Target, a DUF306 domain-containing protein: MTGTEWQVRDLNGMDVSGELPGSIGQAVGTLNFGDDGRLYGRAFCNGFHGGYLLLGDKLETTGMASTMMMCTPAQMEREQAMLDILGNGQRIEFNPAGELVIHAKDGRTLTAR

Starting antibody Fv: VH: QVQLVQSGAEVKKPGSSVKVSCKASGGTFREYAISWVRQAPGQGLEWMGWIYPIAGKTNYAQKFQGRVIITADESSNTAYMELNSLKSEDTAVYYCAKVKIEDEEEDGGNYYEYLDIWGQGTMVTVSS VL: DIVLTQTPLSLPVSLGDQASISCRSSQSVDDEDGYHSIHWYLQKPGQSPKLLIYKVSERFSGVPDRFSGSGSGTDFTLKISRVEAEDLGVYFCSQTDINSQTTFGAGTKLELK

The site centred on a methionine-rich target loop (M68, M69, M70, C71), with helical residues P73 to Q80 and a second loop at S23 to G25 alongside. In the starting design, CDR-H2 lay against M68, M70 and the helix, CDR-H3 spanned both loops, and CDR-L3 hydrogen-bonded to the backbone of the methionine loop.

Antibody residues are marked VH or VL and numbered sequentially along each chain; unmarked residues are the target's. All structures and binding changes were computed, and none was measured in the laboratory.

## Mutant 1: CDR-L1 and CDR-L3

After VL Y35→L/S100→L, predicted affinity was far lower than for the starting design, the first incumbent. VL S100 had touched M70 and hydrogen-bonded to its backbone, whereas VL Y35 had no stable contact. Losing the serine hydroxyl may have mattered, but the mutant could not be placed reliably and neither mutation was tested alone.

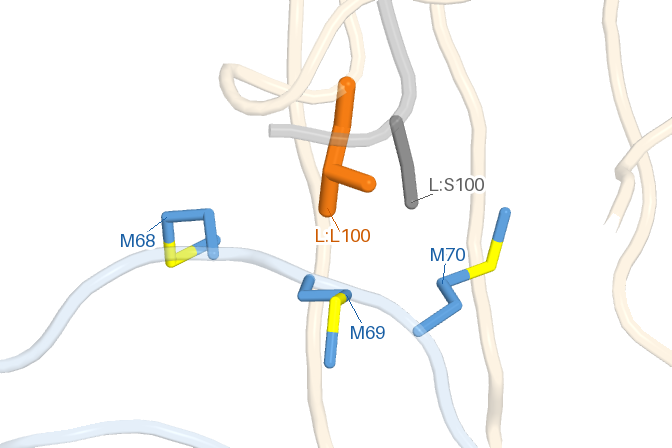
VL S100→L overlaid on the incumbent's pose near M68, M69 and M70, with the old side chain gray, the new one orange and target residues blue. Throughout, dashed lines are the polar contacts of just the one model drawn; the discussion ignores those that don't recur across predictions.

## Mutant 2: CDR-H2

Our model estimated that VH N59→P diminished binding. Proline rested against M68 as asparagine had, and VH E113 gained contact with M70, so the contacts did not explain the decline. Proline may have strained the local backbone.

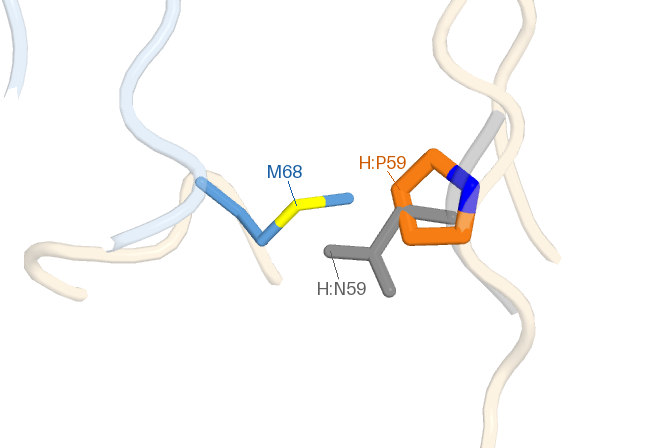
VH N59→P beside M68.

## Mutant 3: CDR-H2, CDR-H3 and CDR-L3

Checked in silico, VH Y52→K/I101→V with VL N99→K looked like a large downgrade, with no dependable binding mode. VH Y52 had lain against M70 and M76, VH I101 against M70 and C71, and VL N99 against M68. Both lysines replaced residues that hydrogen-bonded to the target backbone, and their charges probably suited this nonpolar surface poorly.

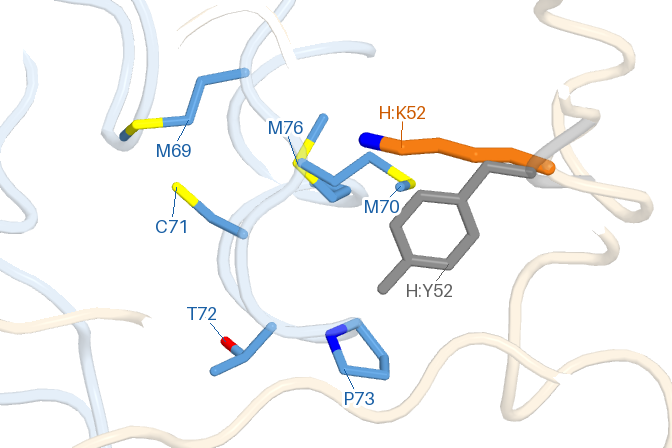
VH Y52→K overlaid on the incumbent's pose near M70, C71 and M76.

## Mutant 4: CDR-H2

The VH I54→Y substitution was predicted to reduce affinity sharply. Isoleucine had fitted against P73 and E77 on the helix. No reliable complex emerged with tyrosine, which suggested too little room for an aromatic ring.

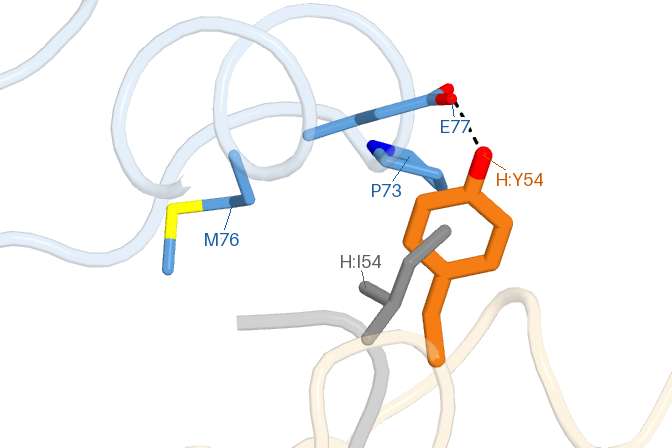
VH I54→Y beside P73, M76 and E77.

## Mutant 5: CDR-L3

Under VL N99→I, the modelled interface became weaker. Asparagine had both contacted M68 and hydrogen-bonded to its backbone, while isoleucine only grazed it. Even beside a methionine, a polar group able to bind the main chain appeared more useful than added hydrophobicity.

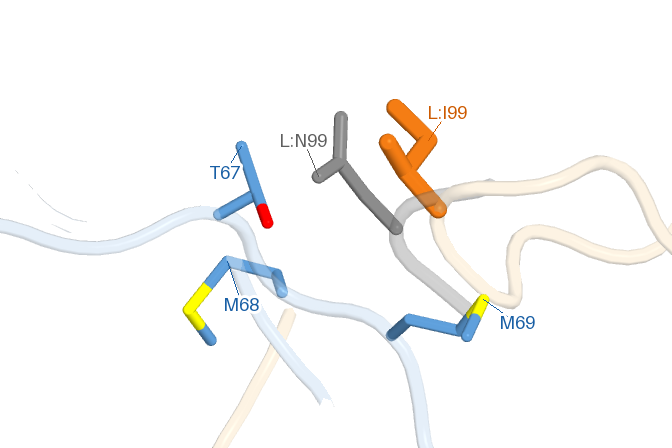
VL N99→I beside T67, M68 and M69.

## Mutant 6: CDR-H3 and CDR-L3

After VH Y111→N with VL S100→E, predicted affinity was about the same, and the incumbent stayed. Both positions kept their hydrogen bonds to the M70 backbone. The tyrosine's packing against I24, M69 and M70 disappeared, as did the bond from VL N99 to M68. Possibly in compensation, VL E100 reached M69 and VH E113 met M70.

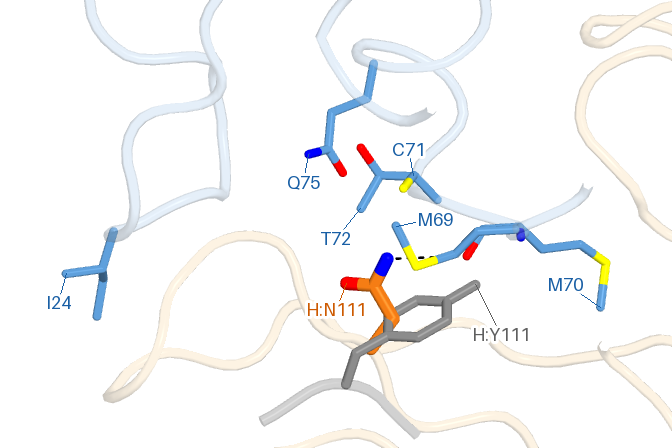
VH Y111→N beside I24, M69 and M70.

## Mutant 7: CDR-H2 and CDR-H3

Our model estimated that VH W50→M/K57→N/Y111→I greatly diminished binding, and it found no credible placement. The mutations removed an indole covering M68 and M70, a salt bridge to E79, and a ring spanning both target loops. Their individual costs could not be separated.

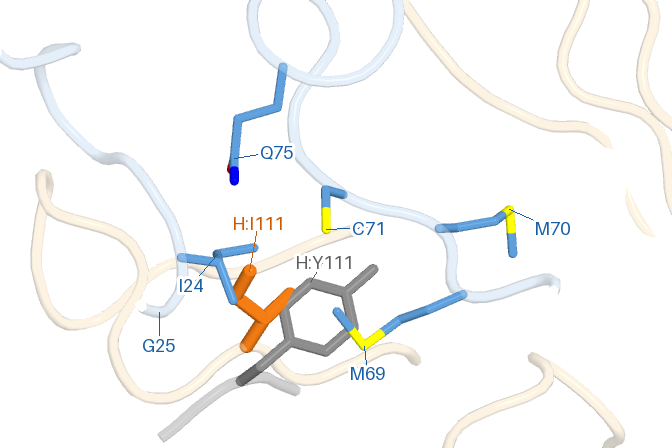
VH Y111→I overlaid on the incumbent's pose near I24, M69 and M70.

## Mutant 8: CDR-H3

In silico, VH I101→V/D103→E looked like an upgrade, and it became the incumbent. Valine preserved the contacts with M70 and C71. Aspartate had simply rested against S23 and I24, whereas glutamate, one methylene longer, added hydrogen bonds to S23 and the backbone of I24 and G25. That reach plausibly helped, although other contacts also changed: VH Y111 left I24 and M70 for Q75, and VH E113 met M70.

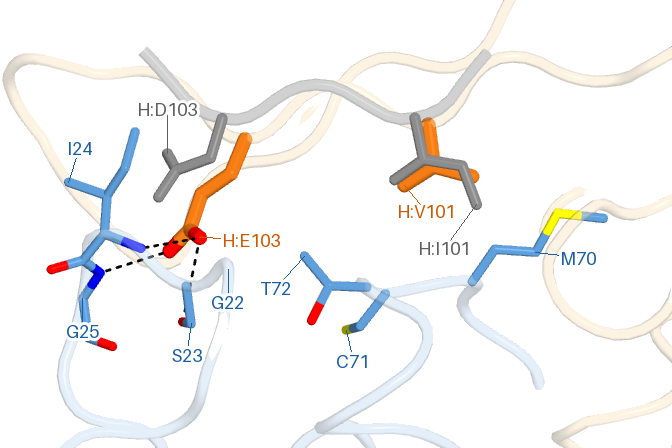
VH I101→V/D103→E with S23, I24, G25, M70 and C71.

## Mutant 9: CDR-H1 and CDR-H2

The VH R30→K/E31→T/K57→H substitutions greatly reduced computed affinity. VH T31 still touched P73, but the salt bridges from VH R30 to E77 and VH K57 to E79 were gone. Histidine, shorter and mostly neutral, retained only M68, which VH W50 no longer contacted. Leaving the helix's acidic residues unpaired was a likely cause.

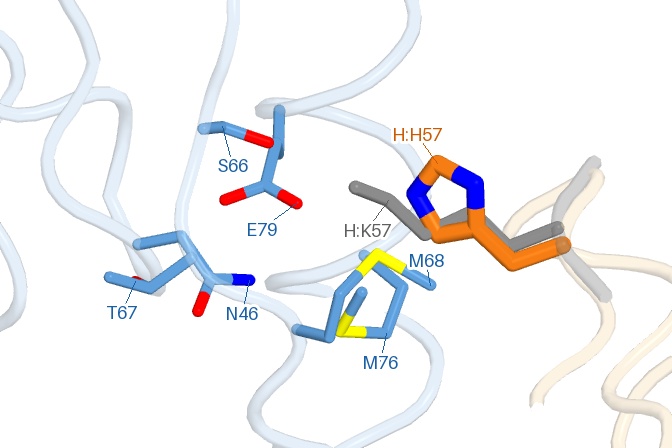
VH K57→H beside S66, M68, M76 and E79.

## Mutant 10: CDR-H2

Under VH G56→R, the interface was predicted to become stronger, and the mutation was carried forward. Glycine's backbone hydrogen bond to Q80 gave way to arginine packing against that residue, and VL N99 gained packing with M68. The long side chain probably extended coverage of the helix.

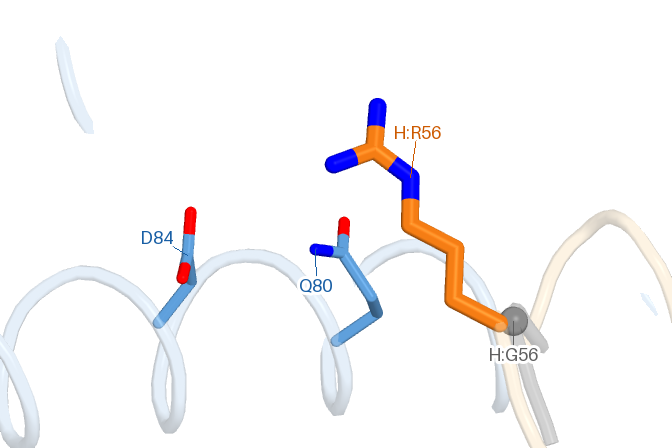
VH G56→R beside Q80 and D84.

## Mutant 11: CDR-H2 and CDR-H3

After VH Y52→E/Y111→L, expected affinity was far lower, and the complex could not be modelled with confidence. VH Y52 had covered M70 and M76 and bonded to the C71 backbone; VH Y111 had touched M69 and C71 and bonded to Q75. As in mutant 3, a charge in place of VH Y52 was suspect but was not tested alone.

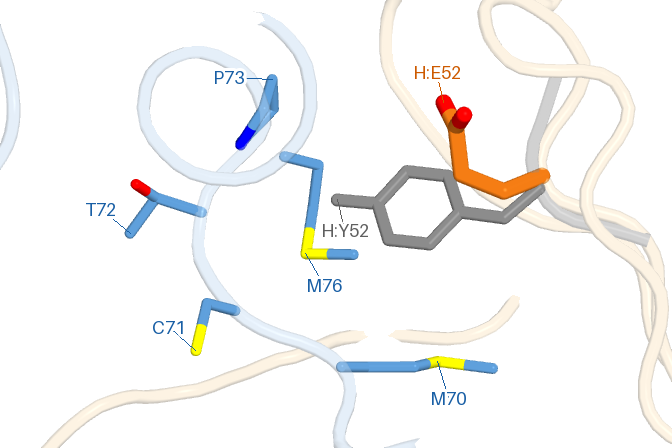
VH Y52→E overlaid on the incumbent's pose near M70, C71 and M76.

## Mutant 12: CDR-H2

Our model estimated that VH W50→F diminished binding. Tryptophan had spanned M68 and M70, but the smaller ring reached only M70. VH K57 also lost its bond to S66, and VH Y111 its contact with M69. New VL contacts with M69 and a salt bridge from VH R56 to D84 apparently did not compensate.

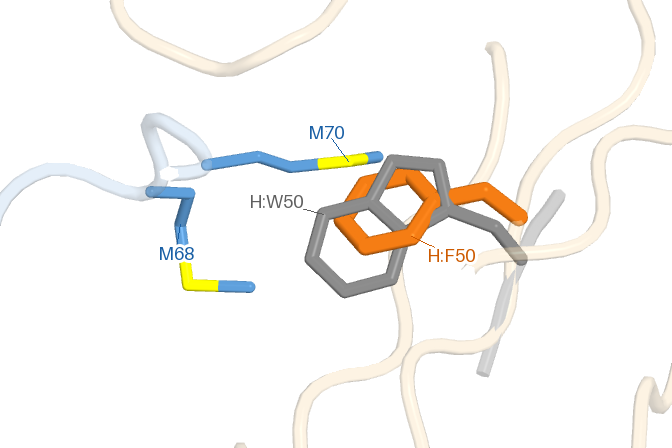
VH W50→F beside M68 and M70.

## Mutant 13: CDR-H3 and CDR-L3

Checked computationally, VH V101→L/Y111→F with VL S100→R looked like a severe downgrade and gave no trustworthy complex. VL S100 had hydrogen-bonded to the backbone of M68 and M70, where arginine may have been too bulky. Leucine could also have crowded M70 and C71, and phenylalanine lacked a hydroxyl for Q75.

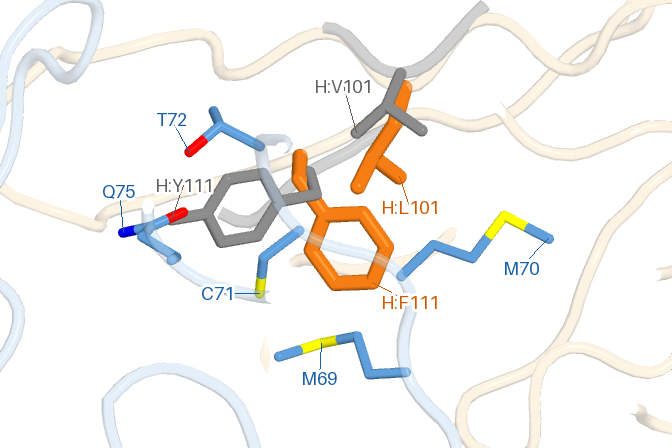
VH V101→L/Y111→F overlaid on the incumbent's pose near M69, M70, C71 and Q75.

## Mutant 14: CDR-H1 and CDR-H3

The VH A33→P/G108→P/Y111→F substitutions enhanced predicted affinity, giving a new incumbent. VH P33 kept alanine's contact with M70. VH P108 settled against I24, where glycine had only brushed G25, and VH F111 exchanged M69 and Q75 for T72 while keeping C71. VH E103 lost its packing with S23. New nonpolar contacts and a stiffer CDR-H3 may have contributed, though no single mutation could be credited.

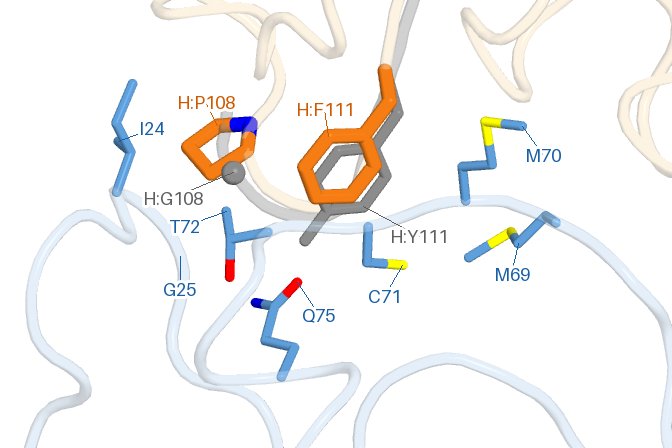
VH G108→P/Y111→F with I24, G25, C71 and T72.

## Mutant 15: CDR-H3 and CDR-L1

Under VH F111→N with VL Y35→M, the modelled interface became much weaker. Neither residue at VL 35 made a lasting contact. Asparagine bonded to the M70 backbone but gave up C71 and T72, while VH P108 lost I24 and VH E103 traded its G25 bond for S23. The same asparagine had been tolerated in mutant 6, so its effect may have depended on the accompanying mutations.

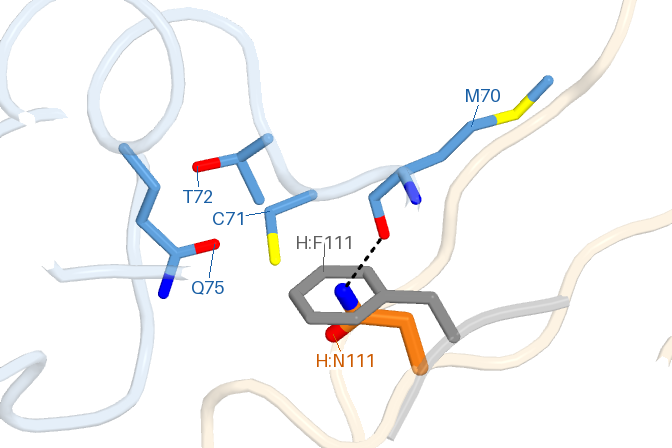
VH F111→N beside M70, C71, T72 and Q75.

## Final design and target preferences

Mutant 14 was the best overall, carrying VH A33→P/G56→R/I101→V/D103→E/G108→P/Y111→F and an unchanged VL. It was predicted to bind far better than the starting design, with a confidently modelled interface.

Final sequence: VH: QVQLVQSGAEVKKPGSSVKVSCKASGGTFREYPISWVRQAPGQGLEWMGWIYPIARKTNYAQKFQGRVIITADESSNTAYMELNSLKSEDTAVYYCAKVKVEEEEEDPGNFYEYLDIWGQGTMVTVSS VL: DIVLTQTPLSLPVSLGDQASISCRSSQSVDDEDGYHSIHWYLQKPGQSPKLLIYKVSERFSGVPDRFSGSGSGTDFTLKISRVEAEDLGVYFCSQTDINSQTTFGAGTKLELK

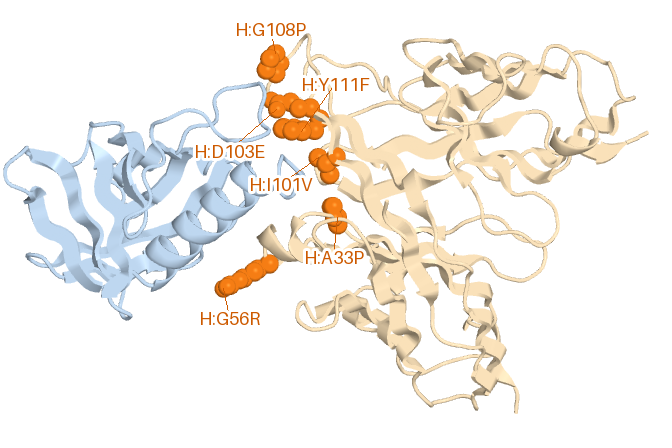
The final complex, with the target pale blue, the antibody pale orange and mutated side chains as orange spheres.

The predictions favored large aromatics at VH 50 and 52 over M68, M70 and M76, with compact nonpolar residues at VH 33, 54 and 101. Polar side chains at VL 99 and 100 suited the methionine loop's backbone. Along the helix, the preferred design had long basic residues at VH 30 and 57 for E77 and E79, and arginine at VH 56 against Q80. In CDR-H3, glutamate at VH 103 and proline at VH 108 engaged the I24 loop, and phenylalanine at VH 111 covered C71 and T72, each as part of a combined change.

The predictions disfavored a smaller ring at VH 50, tyrosine at VH 54, proline at VH 59 and isoleucine at VL 99. Less directly, combined mutants argued against charge at VH 52, leucine or arginine at VL 100, and loss of the salt bridges to the helix.